Mutating a nanobody against a Corynebacterium YlxR domain protein

The target is a YlxR domain-containing protein from Corynebacterium: MNQMSDSAVSTADQSPASEEPIRTCIATKTRKPQSQLLRIVLDPSDRSTLVADPRRRAAGRGAWITPTLDALELALKRHAFQRALKVSTPVDAGHVRKYLEAITAPRPDR

The starting nanobody, numbered sequentially along the chain, is: QVQLVESGGGLVQAEGSLRLSCLVSGDLLSDNTMGWYRQAPGKQREFVARINSKGGTAYADSVRGRFTISKDNSKKTLYLQMGSLQPEDTAVYYCRLPGVDGYWGQGTQVTVSS

The predicted pose of the binder on its target:
């Protein structure tokens, strides 16, 4: 009995791609809306330091990961940041690790 | 609010030493990677040294063996001990908290006379 509203029901939810870009997590190779991923860039003044860009404000090349410590460590183990950010030197992930620890902390009552 | 305040610069003879300090607001020093950068007249800022929250360090090749980065979390102070200074080390030295925009101190002038 959704005939009078079938256009509102059947067609209203068909455009998820028009709402936000889809990105590939460099750690797991999974595709997700960018709101479910963390953008990571190189610090503009120290191109060996990874920095989290959760508000997506940094200019230039970025990499996208699932925002978990496991995804970070997998990306580091596979040198995925070097490939995605086009650098050949080792990278320092300490700043990103601290960010991820902060957003995955235990319940707020801690 | 982030505040970074450098001090300790000055005029020194070649082969001399200086220690720069950067006072860092809040718990930012203990929680973050921090670094020293420098800018000679007419040149872009360049990396000098970095210390991460776990105490690991890295240095530009031009200063390795002569400069030592360190920190004292209880004094909220980042240090750069500079030895065997040469005229090429003349620059304004900045401390920096990394980030998309990052944060810079005001800088402190180091001048090495020959």
């Amino acid at each position: 009995m959704n005939q009078m509203s079938d256009s509102a029901v059947s067609t209203a939810d068909q455009s998820p791609a028009s709402e936000e870009p889809i990105r590939t997590c460099i750690a797991t190779k999974t595709r997700k809306p960018q709101s479910q991923l963390l953008r990571i860039v190189l610090d503009p003044s120290d191109r060996s330091t990874l920095v989290a860009d959760p508000r997506r404000r940094a200019a230039g090349r970025g990499a996208w990961i699932t925002p978990t410590l496991d995804a970070l460590e997998l990306a580091l183990k596979r040198h995925a940041f070097q490939r995605a950010l086009k650098v050949s030197t080792p990278v320092d992930a300490g700043h990103v690790r601290k960010y991820l620890e902060a957003i995955t902390a235990p319940r707020p009552d801690r | 609010q982030v505040q970074l305040v450098e001090s300790g610069g000055g005029l020194v003879q070649a082969e001399g030493s200086l220690r720069l300090s950067c006072l860092v607001s809040g718990d930012l020093l203990s929680d973050n990677t921090m670094g020293w950068y420098r800018q000679a007249p007419g040149k872009q800022r360049e990396f000098v040294a970095r210390i991460n929250s776990k105490g690991g360090t890295a240095y530009a090749d031009s200063v390795r063996g002569r400069f030592t980065i360190s920190k004292d979390n209880s004094k909220k102070t980042l240090y750069l001990q500079m030895g065997s200074l040469q005229p090429e080390d003349t620059a304004v030295y900045y401390c920096r908290l990394p980030g998309v925009d990052g944060y810079w101190g005001q800088g402190t002038q180091v001048t090495v006379s020959s």

Nothing here was measured at the bench; every structure and every effect on binding is a computed prediction.

We begin with G99Y/V100F in the nanobody's CDR3. G99 makes a backbone hydrogen bond to the target's D43, and V100 rests against the target's D53 and A58. The pair is expected to reduce affinity, so the starting design remains the parent sequence. The model cannot place the variant with confidence. Two aromatic rings may be too much for this loop to accommodate, though their effects cannot be separated.

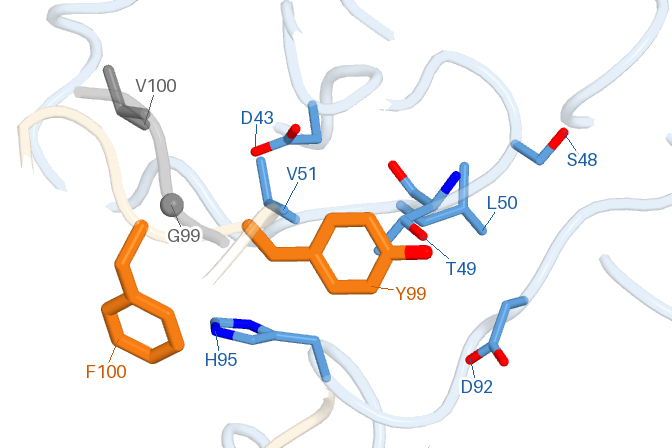
G99Y/V100F laid onto the parent's pose near target D43, V51 and H95, with old side chains in gray, new ones in orange and target residues in blue. In every panel, a dashed line is a polar contact in that particular model; the text goes by what most predictions agree on, which may be fewer bonds.

Next, G99V alters only the glycine that bonds to the target's D43. Predicted affinity falls, and no reliable binding mode emerges. Glycine can take backbone angles and fit spaces that branched valine cannot, and the hydrogen bond may depend on that.

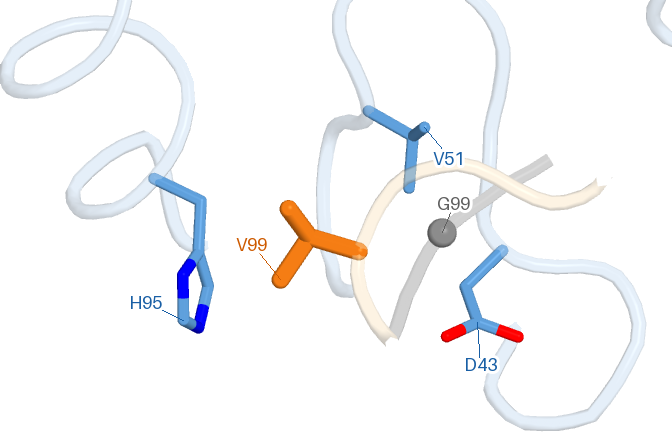
G99V beside target D43, V51 and H95.

P98Y moves one step back along CDR3. The proline lies against the target's D43 and T49 and makes a backbone hydrogen bond to its H95. This mutation is expected to reduce affinity. The variant's placement is uncertain, but a tyrosine is plausibly too large for the space.

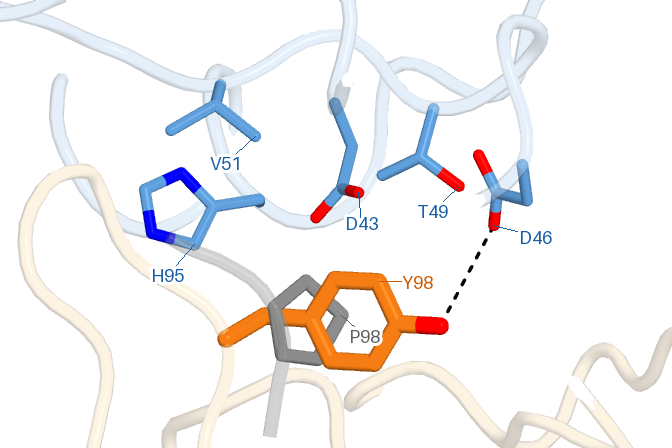
P98Y with target D43, T49 and H95.

R50Y/R96K changes two nanobody arginines. R50 in CDR2 forms a salt bridge with the target's D46, while R96 in CDR3 forms one with its D43 and touches its S45. The prediction is for weaker binding, with no dependable complex. Tyrosine removes a positive charge facing an acidic target loop and lysine reshapes another, so either could contribute.

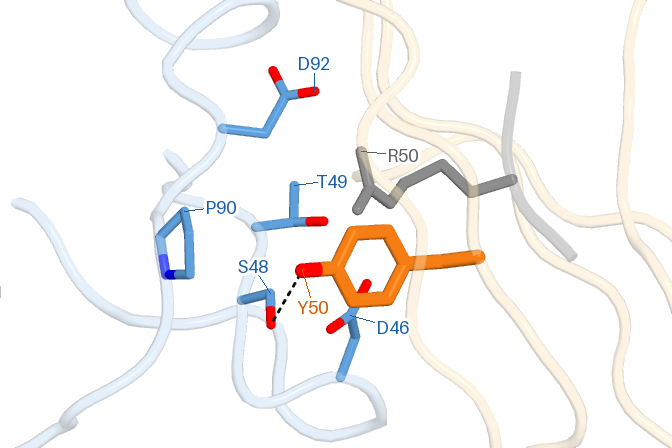
The R50Y mutation near target D46, T49 and D92.

R96G strips away the side chain that pairs with the target's D43 and leans on its S45. Affinity is expected to drop. The model finds no convincing way to dock the variant, which suggests that the arginine helps anchor CDR3.

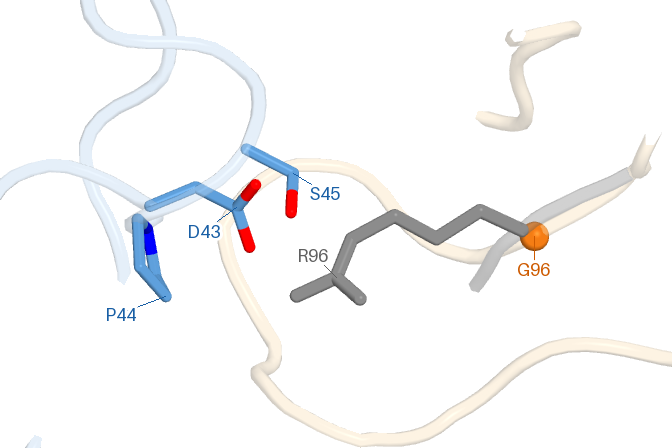
R96G overlaid on the parent's pose, by target D43, P44 and S45.

R96S puts a small polar residue in place of the same salt-bridging arginine. This is also expected to reduce affinity, and the pose is unresolved. Serine can form hydrogen bonds, but it probably lacks the reach and charge to stand in for arginine at the target's D43.

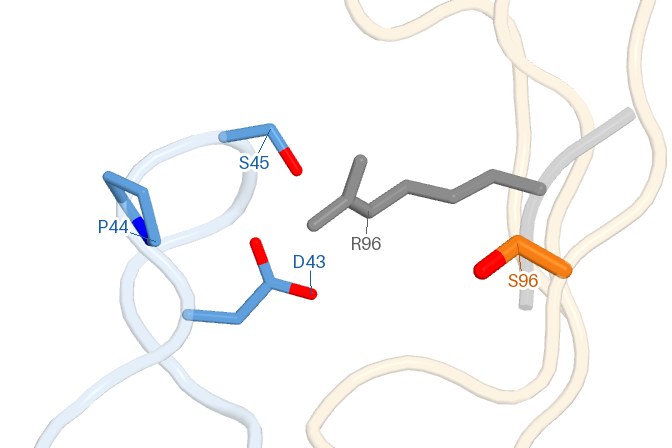
R96S facing target D43, P44 and S45.

In R96K/P98L, both replaced CDR3 residues contact the target's D43, with the arginine also touching S45 and the proline T49 and H95. Modelled affinity goes down, and the complex is too uncertain to read. Lysine keeps the charge, so either its different shape or leucine's extra bulk could be responsible.

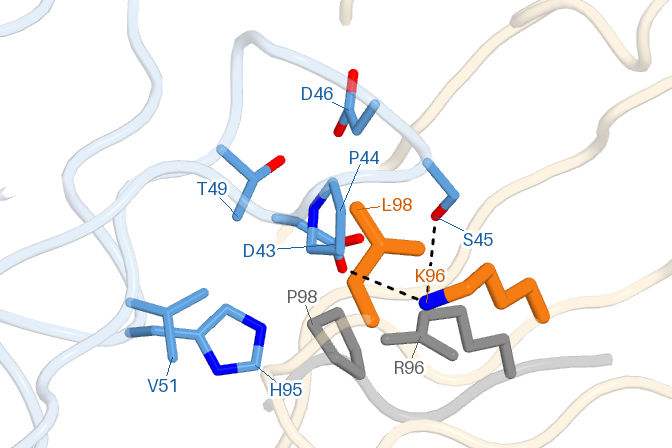
R96K/P98L near target D43, S45, T49 and H95.

K54E/G99D combines a CDR2 lysine that has no stable target contact with the CDR3 glycine bonded to the target's D43. The combination is expected to reduce affinity. No trustworthy pose results. An aspartate so close to D43 could be repelled, although the charge reversal at position 54 may matter too.

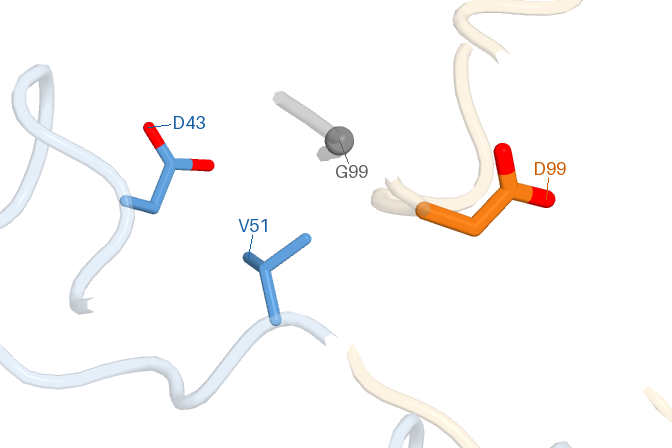
The G99D mutation beside target D43 and V51.

G99S makes a much smaller change to the glycine that bonds to the target's D43. Binding is predicted to weaken, and the nanobody is left without a well-defined position. Since both serine and valine cost something on their own, this spot seems to favor having no side chain at all.

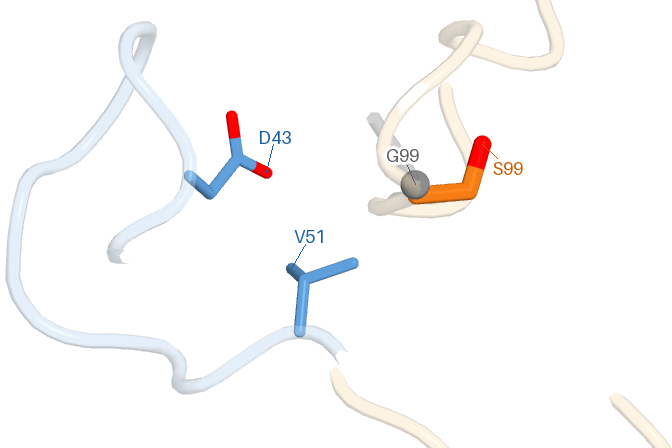
G99S next to target D43 and V51.

R50L swaps the CDR2 arginine paired with the target's D46 for a hydrophobic residue. The expected effect is reduced affinity. The model cannot settle on a complex, plausibly because leucine offers the aspartate neither charge nor hydrogen bonds.

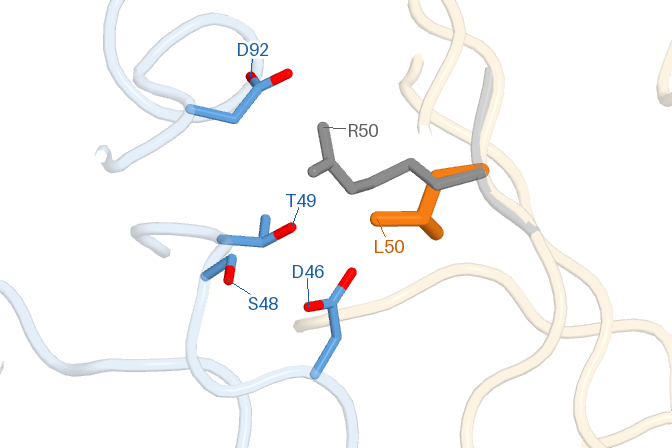
R50L superimposed on the parent's pose, near target D46, T49 and D92.

T33W/P98Y introduces two aromatics. T33 in CDR1 only grazes the target's D92, while P98 meets its D43, T49 and H95. Together they are expected to reduce affinity, and the binding mode is unclear. P98Y was unfavorable alone, so this round says little about the tryptophan.

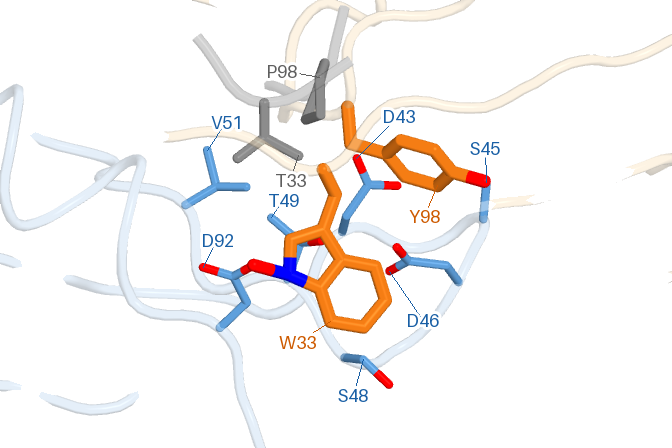
T33W/P98Y with target D43, T49 and D92.

K54Y replaces the CDR2 lysine that makes no lasting contact with the target. It is expected to enhance affinity, and the variant becomes the parent sequence. The tyrosine lies against G94 and R97 of a target helix and forms a hydrogen bond with E101 there. The gain probably comes from a ring that covers the helix surface and a hydroxyl that finds a partner. Removing a positive charge near the target's R97 and K98 may also help.

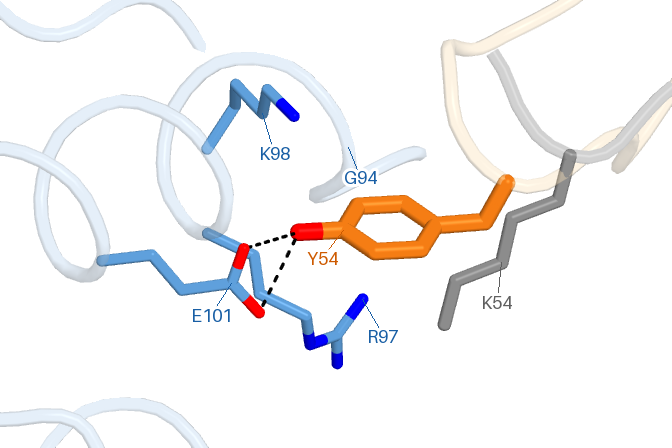
K54Y alongside target G94, R97, K98 and E101.

P98A/V100L returns to CDR3. In the current parent sequence, P98 touches the target's D43 and T49, and V100 its D53, R57 and A58. Predicted affinity rises sharply, and both mutations are carried forward. A98 only brushes the target's D43 and H95. L100 keeps D53 and A58, gives up R57 and reaches V51 on a target strand. Elsewhere, the nanobody's Y54 gains a hydrogen bond to the backbone of target K98, and its Y37 loses contact with target D46. Leucine's longer reach may improve hydrophobic contact while alanine lets the loop settle, but neither is tested alone.

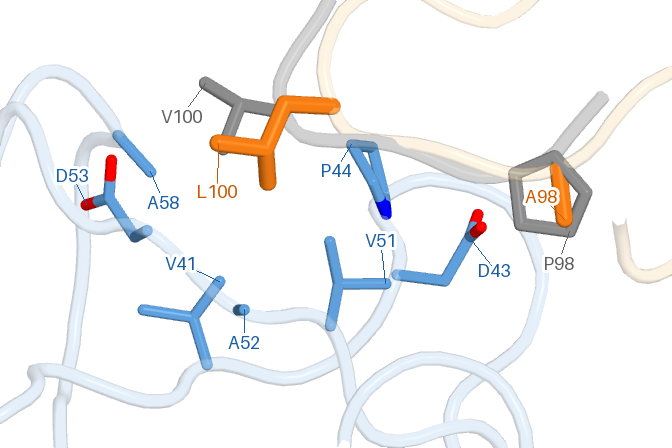
P98A/V100L near target D43, V51, D53 and A58.

Y54I exchanges the CDR2 tyrosine, which lies along the target's G94, R97 and E101 and hydrogen bonds to E101 and the K98 backbone. This is expected to reduce affinity greatly, so the tyrosine stays. Isoleucine makes only glancing contact with R97. The nanobody's D31 also stops resting on target K98, and its Y37 on target S45. Hydrophobicity alone is evidently not enough here, and tyrosine's length, flat ring and hydroxyl are the likely difference.

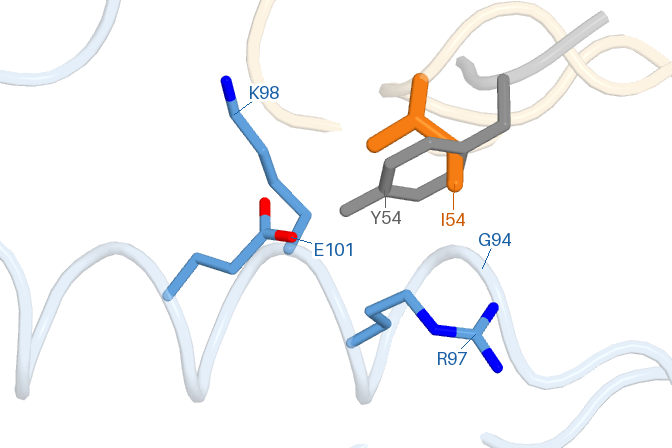
Y54I opposite target G94, R97, K98 and E101.

N32S/G56E changes a CDR1 and a CDR2 residue, neither in regular contact with the target. The pair is expected to enhance affinity and joins the parent sequence. S32 still makes no consistent contact, and E56 sits near the target's D92, a like charge that would normally be unfavorable. The nanobody's Y54 now also leans on target K98, while contact between its Y37 and target S45 is lost. These contacts do not clearly explain the gain, and neither mutation can be credited alone.

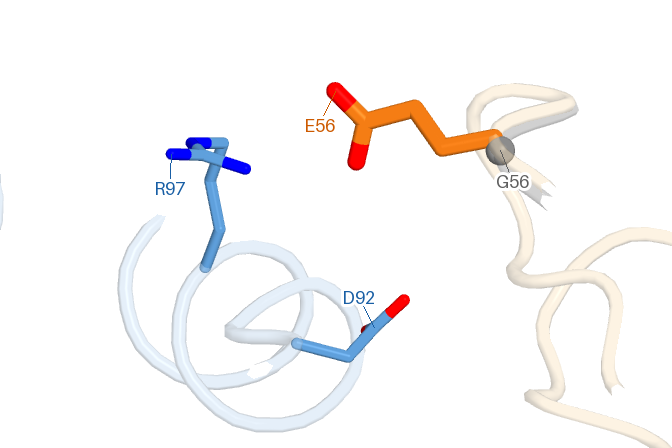
The G56E mutation near target D92 and R97.

R50Y now comes by itself. In this parent sequence, the arginine forms salt bridges with the target's D46 and D92 and a hydrogen bond with its T49. A large loss of affinity is predicted, and the model no longer places the nanobody reliably. As with leucine, a neutral side chain seems unable to replace a positive charge between two aspartates.

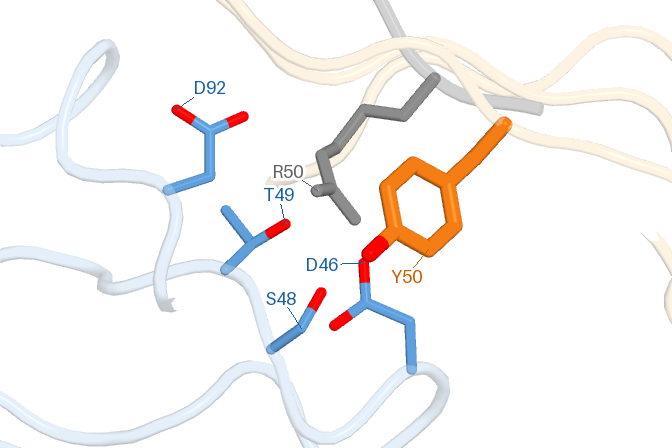
R50Y among target D46, T49 and D92.

R96F/G99P alters the CDR3 arginine that forms a salt bridge with the target's D43 and the glycine whose backbone bonds to it. Affinity is expected to fall steeply, and no credible complex is found. Phenylalanine has no charge and proline has no backbone NH to donate, so both holds on D43 are probably gone.

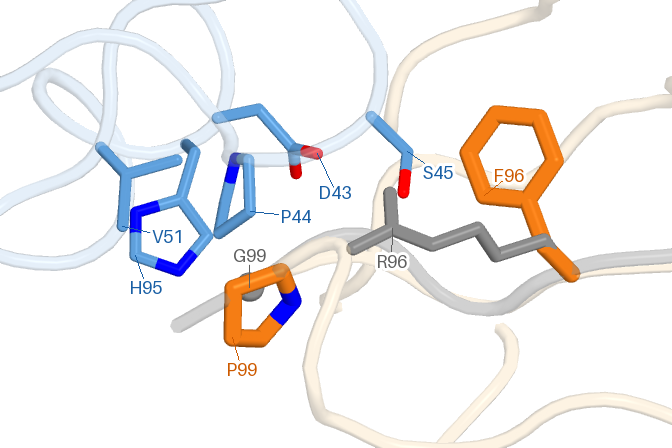
R96F/G99P laid over the parent's pose, by target D43, S45 and V51.

S53R/L100V changes a CDR2 serine that skims the target's G94 and K98, and reverts the leucine that contacts its V51, D53 and A58. This pair is expected to reduce affinity substantially. The pose is uncertain. Valine may fall short of V51, and arginine may crowd the target helix or be repelled by its K98, but the round cannot distinguish these causes.

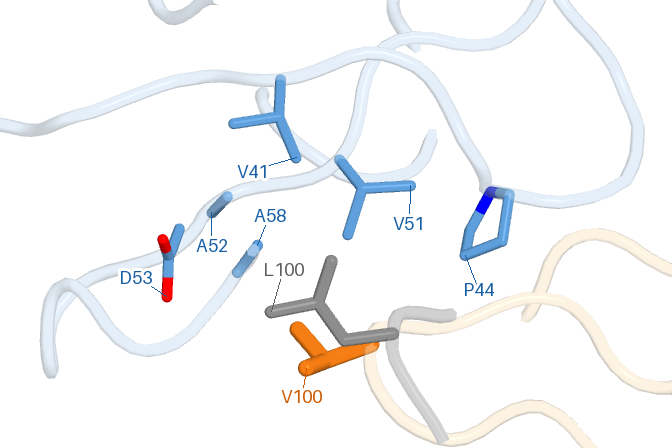
The L100V mutation overlaid on the parent's pose, near target V51, D53 and A58.

R96K/G99N replaces the nanobody's salt bridge partner for target D43 and the glycine that hydrogen bonds to the same residue. The model predicts much weaker binding. K96 preserves the salt bridge and the contact with S45, whereas N99 loses the backbone bond and only lightly meets D43 and V51. The nanobody's T33 gains contact with target T49, but its D31, R50 and N52 lose their close fit against target K98, D92 and G94, respectively. Asparagine is the likelier cause, given the other results at position 99, although R96K is never tested alone.

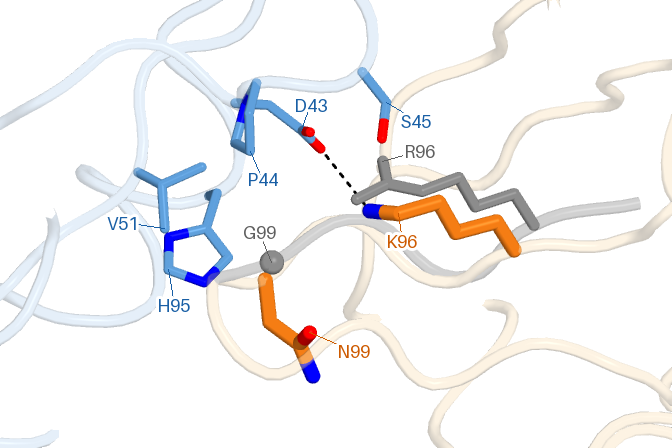
R96K/G99N with target D43, S45 and V51.

The best design carries N32S/K54Y/G56E/P98A/V100L. It has a confidently modelled interface and is expected to bind much more strongly than the starting nanobody.

Its sequence is: QVQLVESGGGLVQAEGSLRLSCLVSGDLLSDSTMGWYRQAPGKQREFVARINSYGETAYADSVRGRFTISKDNSKKTLYLQMGSLQPEDTAVYYCRLAGLDGYWGQGTQVTVSS

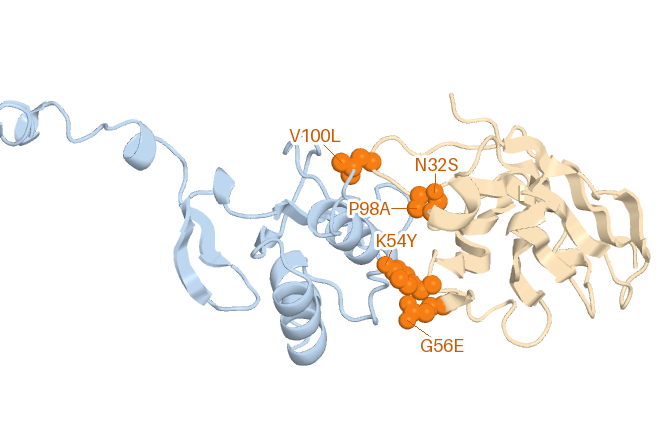
The final complex, with the target in pale blue, the nanobody in pale orange and the side chains that differ from the start as orange spheres.

The predictions favor a binder that meets this target's aspartates with arginines: R50 for the target's D46 and D92, and R96 for its D43. They favor glycine at binder position 99, keeping the backbone bond to D43, and tyrosine at 54, lying along the target helix and bonding to E101 and the K98 backbone. A small residue at 98 together with leucine at 100, which reaches the target's V51, is the preferred CDR3 combination. In support, the binder's D31 pairs with target K98, N52 bonds to target D92, and framework W104 rests on target S45.

The changes to avoid, according to the model, are neutral residues at binder positions 50 and 96, a side chain at 99, a bulky residue at 98, and trading the tyrosine at 54 for a purely hydrophobic side chain such as isoleucine.